# Designing a minibinder against a Pseudomonas aeruginosa antirestriction protein

Target, the antirestriction protein: MQSYTVIPNEEAIDRMVRFMGMQFINFDGNIYSTFRLLSGNAYDGGLWEFREYPNGAVVMVYPSQEMVTCTCHGLMKDVEMTLEALSLVANAFVLRGIQNAAVLHGDDADAERLHDLYHGVRDAVSGLMNFVITDQGISEPTELDLLKPRSPHPESQKFYDMLD

Starting binder: SLSEEILEAIRNYAENRATGDPDTKAIIAAALDAVEEFPENPEAALDRFEELSEELAKGPEAERVRATLKLIFEQFFN

All structures and binding outcomes here come from computation, not measurement.

## Helix 4 and the end of helix 1

Q: Predict the consequence of the binder mutation R64S for target engagement.

A: Probably weaker engagement. Arg64, in binder helix 4, rests against the target's Ile13 and Phe50, whereas the serine candidate finds no reliable binding pose. Serine is probably too short and polar to cover these hydrophobic residues.

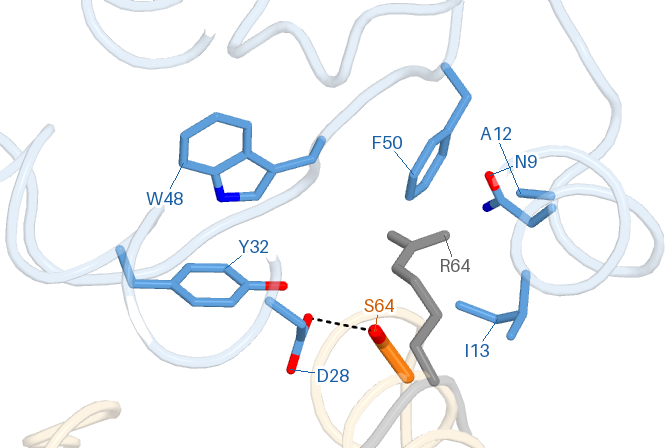
R64S near target Ile13 and Phe50, with the old side chain gray, the new one orange and target residues blue. These views use one predicted model apiece and draw its polar contacts as dashes; a bond that most other predictions lack is treated as absent in the text.

Q: True or false: N16P strengthens predicted binding.

A: False; predicted binding gets weaker. Asn16, ending binder helix 1, touches target Gly29 and Asn30, and its backbone hydrogen-bonds to Ser33. Proline leaves the pose uncertain, perhaps because its ring distorts that backbone.

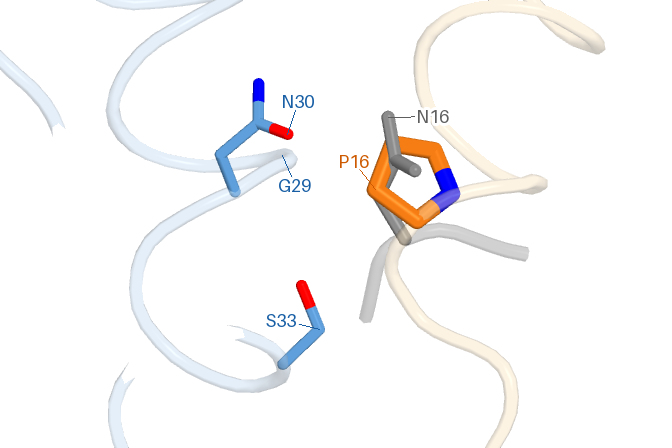
N16P beside target Gly29, Asn30 and Ser33.

Q: If we swap in Q75S, does the binder hold the target any differently?

A: Not really; the prediction is about the same. In helix 4, Gln75 lies against target Met22 and Ile25, while serine only grazes Met22. A new hydrogen bond from binder Thr68 to target Asp28 may compensate. The mutation is not kept.

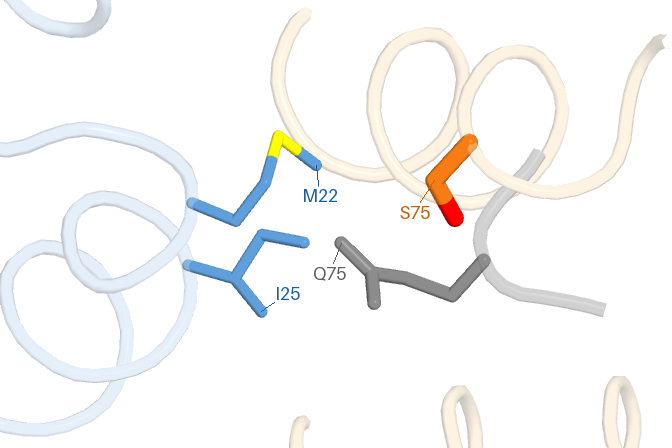
Q75S with target Met22 and Ile25.

Q: Does the L71E candidate hold the target more tightly?

A: Seemingly not; its modelled grip loosens. Leu71 in helix 4 nestles against target Met22 and Ile25, and glutamate yields no dependable pose. Burying a charge against these nonpolar side chains is likely costly.

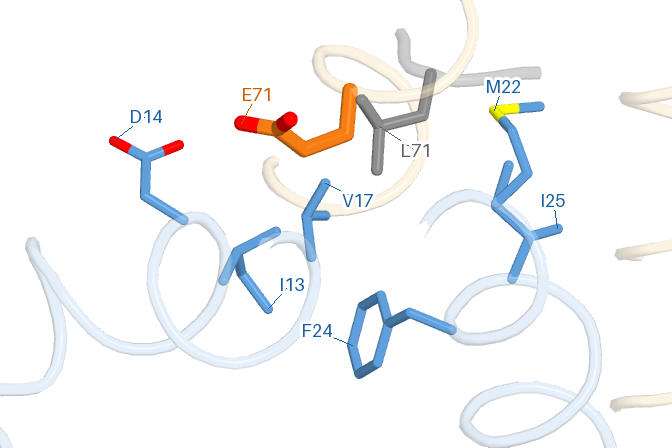
L71E among target Val17, Met22, Phe24 and Ile25.

## The loop after helix 1 and its surroundings

Q: Does the R17Y candidate still hold the target as well as before?

A: Yes, about as well, by prediction. The binder's loop residue Arg17 forms a salt bridge with target Asp28, a backbone hydrogen bond with Gly29, and both a hydrogen bond and packing with Tyr32. Tyrosine retains only the packing, so its ring may offset the lost polar bonds. The working design remains the starting sequence.

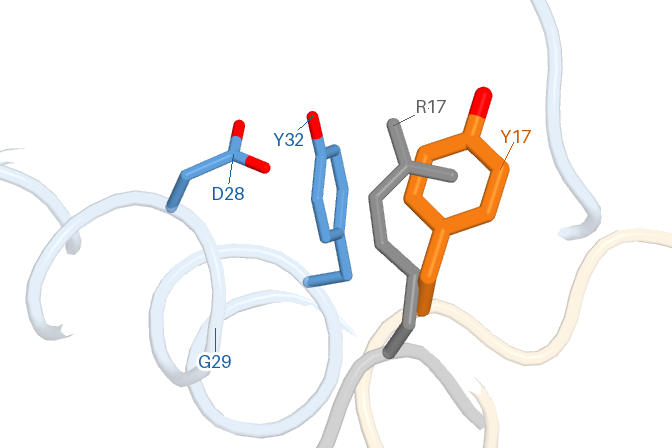
R17Y near target Asp28, Gly29 and Tyr32.

Q: Predict the consequence of E61K for target engagement.

A: Probably weaker engagement. Glu61, early in binder helix 4, merely brushes target Gly46, yet lysine leaves the complex without a trustworthy pose. Charge reversal may matter, but the contacts do not show how.

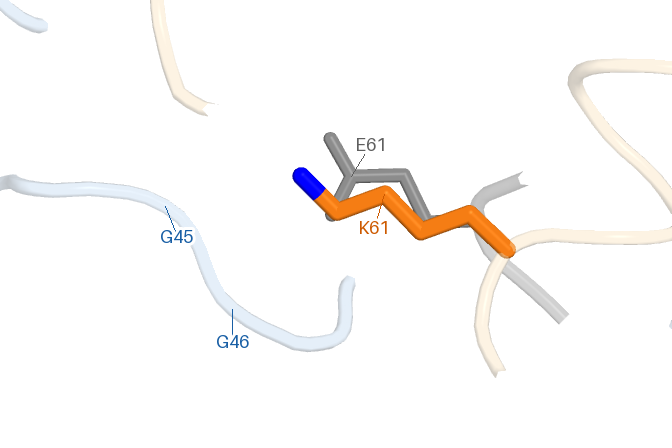
E61K, overlaid on the earlier pose, near target Gly45 and Gly46.

Q: True or false: T24S strengthens predicted binding.

A: False; binding is predicted to weaken. Thr24, in binder helix 2, has no consistent contact with the target, but the serine candidate cannot be placed with confidence. The interface contacts offer no explanation.

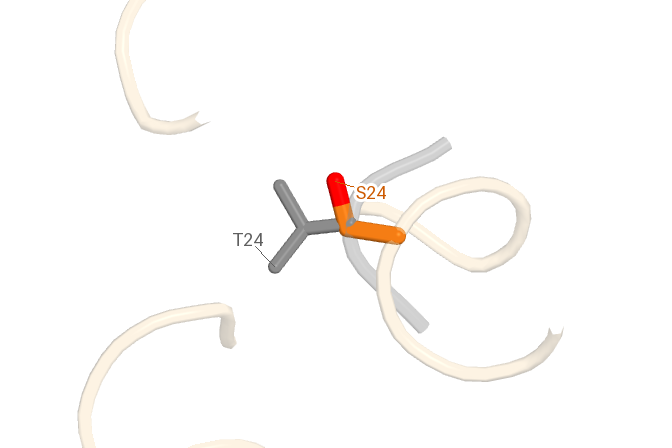
T24S, overlaid on the earlier pose, with no target residue close enough to draw.

Q: If we swap in E61H, does the binder hold the target any differently?

A: Yes, it is predicted to lose hold. The faint contact of binder Glu61 with target Gly46 gives way to an uncertain pose. Histidine is mostly neutral, so losing the acid may matter more than gaining a positive charge.

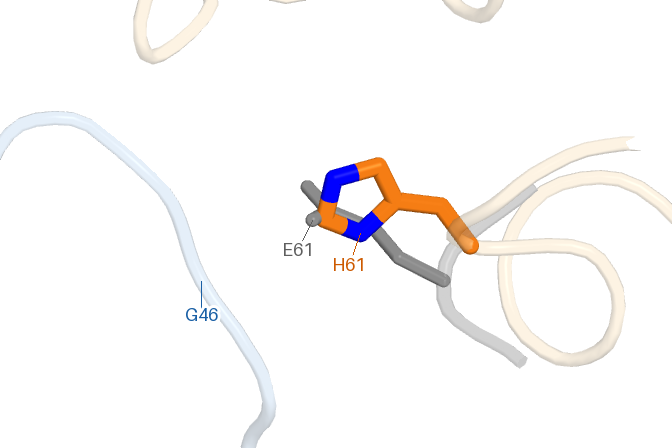
E61H, overlaid on the earlier pose, beside target Gly46.

Q: Does the A18E candidate hold the target more tightly?

A: Seemingly yes, in the model. In the binder's loop, Ala18 offers a backbone hydrogen bond to target Arg36. Glutamate trades this for packing against Tyr32. Its longer reach may help, as may a negative charge near Arg36. A18E enters the working design.

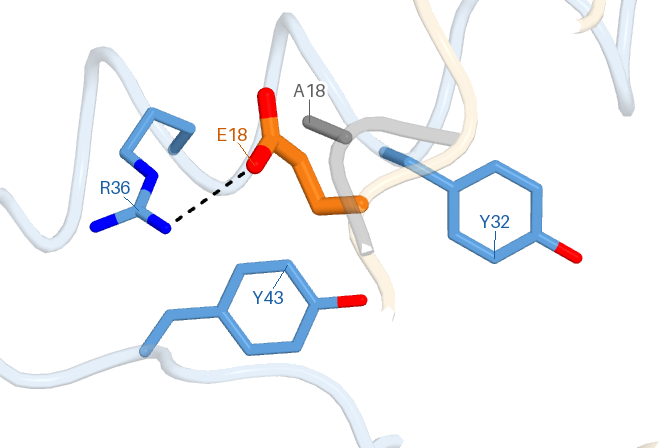
A18E near target Tyr32, Arg36 and Tyr43, with the old binder overlaid on the new pose.

## Along helix 4

Q: Does the E61F candidate still hold the target as well as the updated working design?

A: No, it is predicted to hold far less well. Binder Glu61 now skims target Gly46 and Leu47, and phenylalanine gives no credible pose. A nearby leucine is apparently not enough to make a hydrophobic ring welcome.

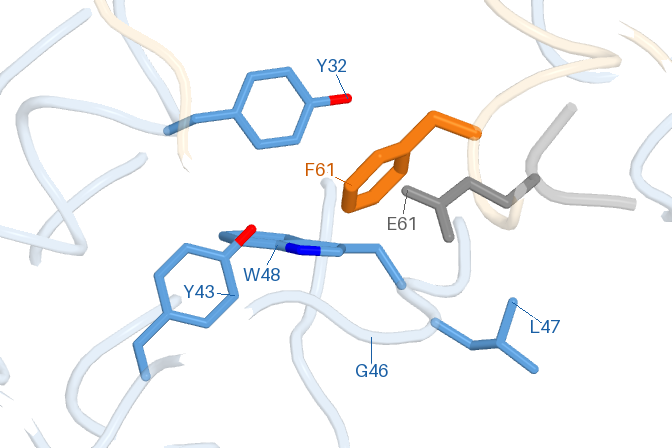
E61F near target Gly46, Leu47 and Trp48.

Q: Predict the consequence of E61Y for target engagement.

A: Probably much weaker engagement. Tyrosine adds a hydroxyl to the ring, but it too replaces light contact with target Gly46 and Leu47 with an unreliable pose. Every replacement tried for binder Glu61 removes its charge and adds size; either could be responsible.

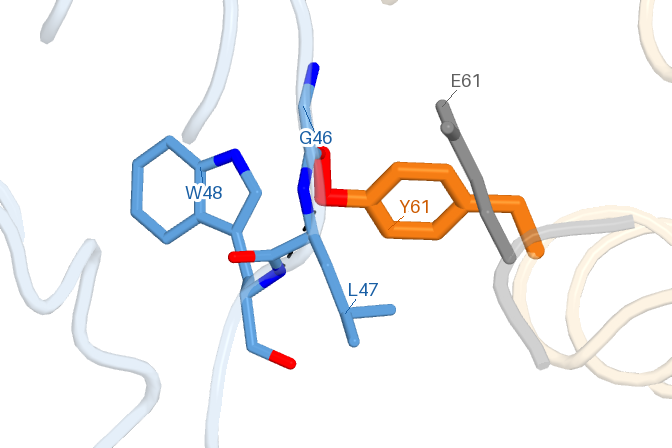
E61Y beside target Gly46, Leu47 and Trp48.

Q: True or false: T68Y strengthens predicted binding.

A: False; predicted binding gets much weaker. Binder Thr68 sits mid-helix, just reaching target Ile13, Phe24 and Asp28. With tyrosine no convincing pose emerges, which suggests that the gap is too narrow for a ring.

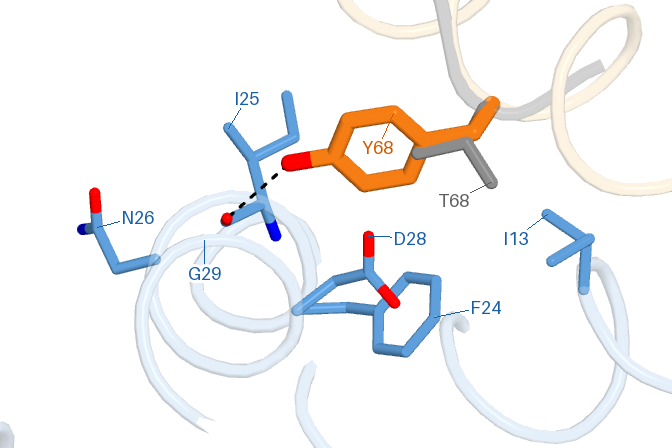
T68Y facing target Ile13, Phe24, Ile25 and Asp28.

## Around the target's Ile25 and Asp28

Q: If we swap in Y13W, does the binder hold the target any differently?

A: Yes, it is expected to hold better. Tyr13, in binder helix 1, hydrogen-bonds to target Asp28 and touches Gly29. Tryptophan keeps a bond to Asp28 and packs against Ile25 instead. The larger ring plausibly covers more nonpolar surface while its NH serves as the donor. Y13W joins A18E in the working design.

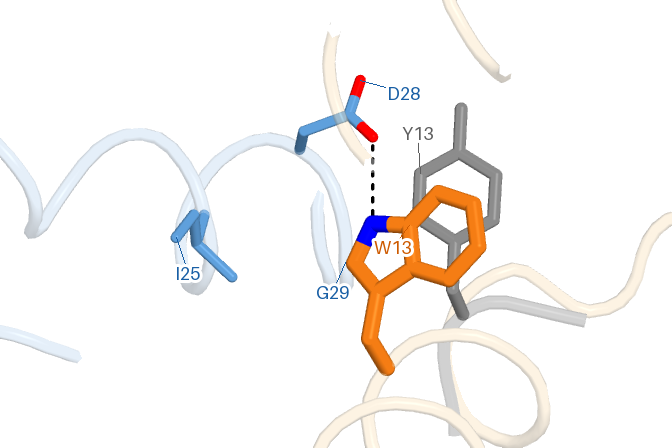
Y13W with target Ile25, Asp28 and Gly29.

Q: Does the L71Y candidate hold the target more tightly?

A: Seemingly not; its predicted grip loosens. Binder Leu71 contacts target Val17, Met22 and Ile25, whereas tyrosine shifts to Ile13 and Val17. Binder Trp13 loses Ile25, and binder Arg17 loses its salt bridge to Asp28 and hydrogen bond to Tyr32. The ring seems to displace the binder, at a cost that new contacts from its Asn16 and Glu61 do not repay.

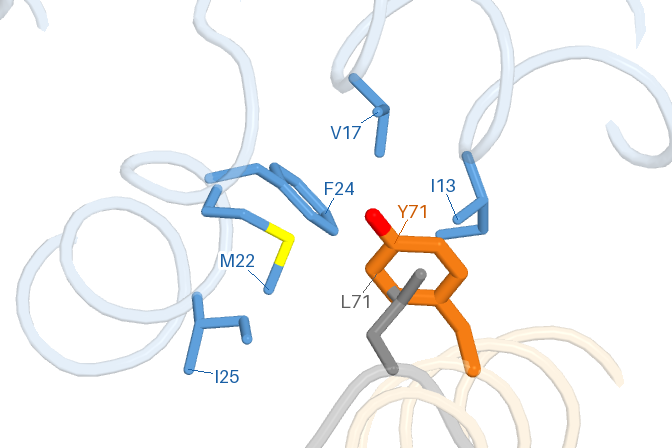
L71Y among target Ile13, Val17, Met22 and Ile25.

Q: Does the R64M candidate still hold the target as well as before?

A: Yes, and far better, by prediction. Binder Arg64 hydrogen-bonds to target Asn9 and the Trp48 backbone while touching Ile13 and Phe50. Methionine gives up those bonds but keeps the packing and extends it to Phe24, Phe27, Asp28 and Met60. A flexible, uncharged chain probably suits this largely hydrophobic pocket, which serine could not fill.

Elsewhere, binder Ile6 meets target Met22, and binder Arg17 exchanges its Tyr32 hydrogen bond for one to the Asp28 backbone and contact with Gly29. R64M is carried forward.

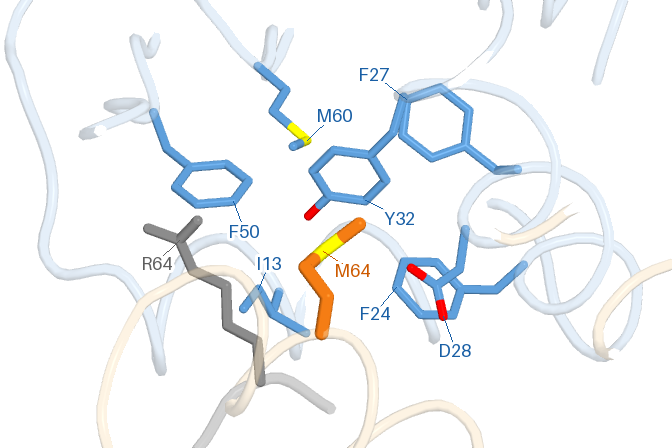
R64M among target Ile13, Phe24, Phe27, Phe50 and Met60.

Q: Predict the consequence of R17Q for target engagement.

A: Probably much weaker engagement. Binder Arg17 lies along target Asp28, Gly29 and Tyr32, bonding to both the charge and the backbone of Asp28. Glutamine leaves no secure pose. Since tyrosine was tolerated earlier, lost charge may not be the whole explanation. Glutamine may lack the size to cover Tyr32, or the evolved interface may depend more on arginine.

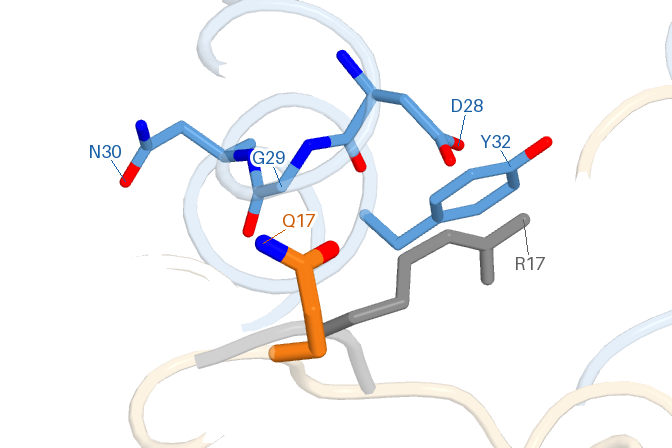
R17Q, overlaid on the earlier pose, near target Asp28, Gly29 and Tyr32.

## What this target wants

The best design combines A18E, Y13W and R64M. Its interface is modelled with confidence, and its predicted binding is far better than the starting binder's.

Final binder: SLSEEILEAIRNWAENRETGDPDTKAIIAAALDAVEEFPENPEAALDRFEELSEELAKGPEAEMVRATLKLIFEQFFN

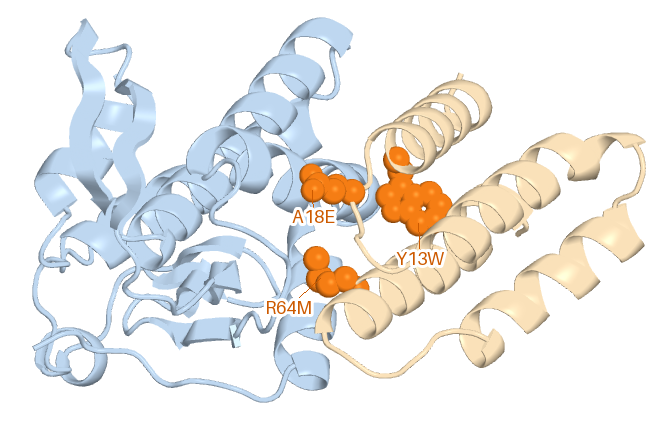
The final complex, with the target pale blue, the binder pale orange and the mutated side chains as orange spheres.

The predictions favor a hydrophobic center on binder helix 4. Position 64 does best with methionine, long and nonpolar, in the pocket around target Ile13, Phe24 and Phe50. Position 71 prefers leucine against target Met22 and Ile25, with binder Ile72 alongside.

Around target Asp28, they favor hydrogen-bond donors that also pack: the binder's Trp13, Arg17 and compact Thr68. Glutamate suits binder position 18, where the final model shows a salt bridge to target Arg36. Binder Gln75 appears less critical.

They disfavor serine at binder position 64, glutamate at 71, tyrosine at 68 or 71, proline at 16 and glutamine at 17. They also favor keeping the binder's Glu61 and Thr24, a reminder that residues with little or no target contact are not always free to change.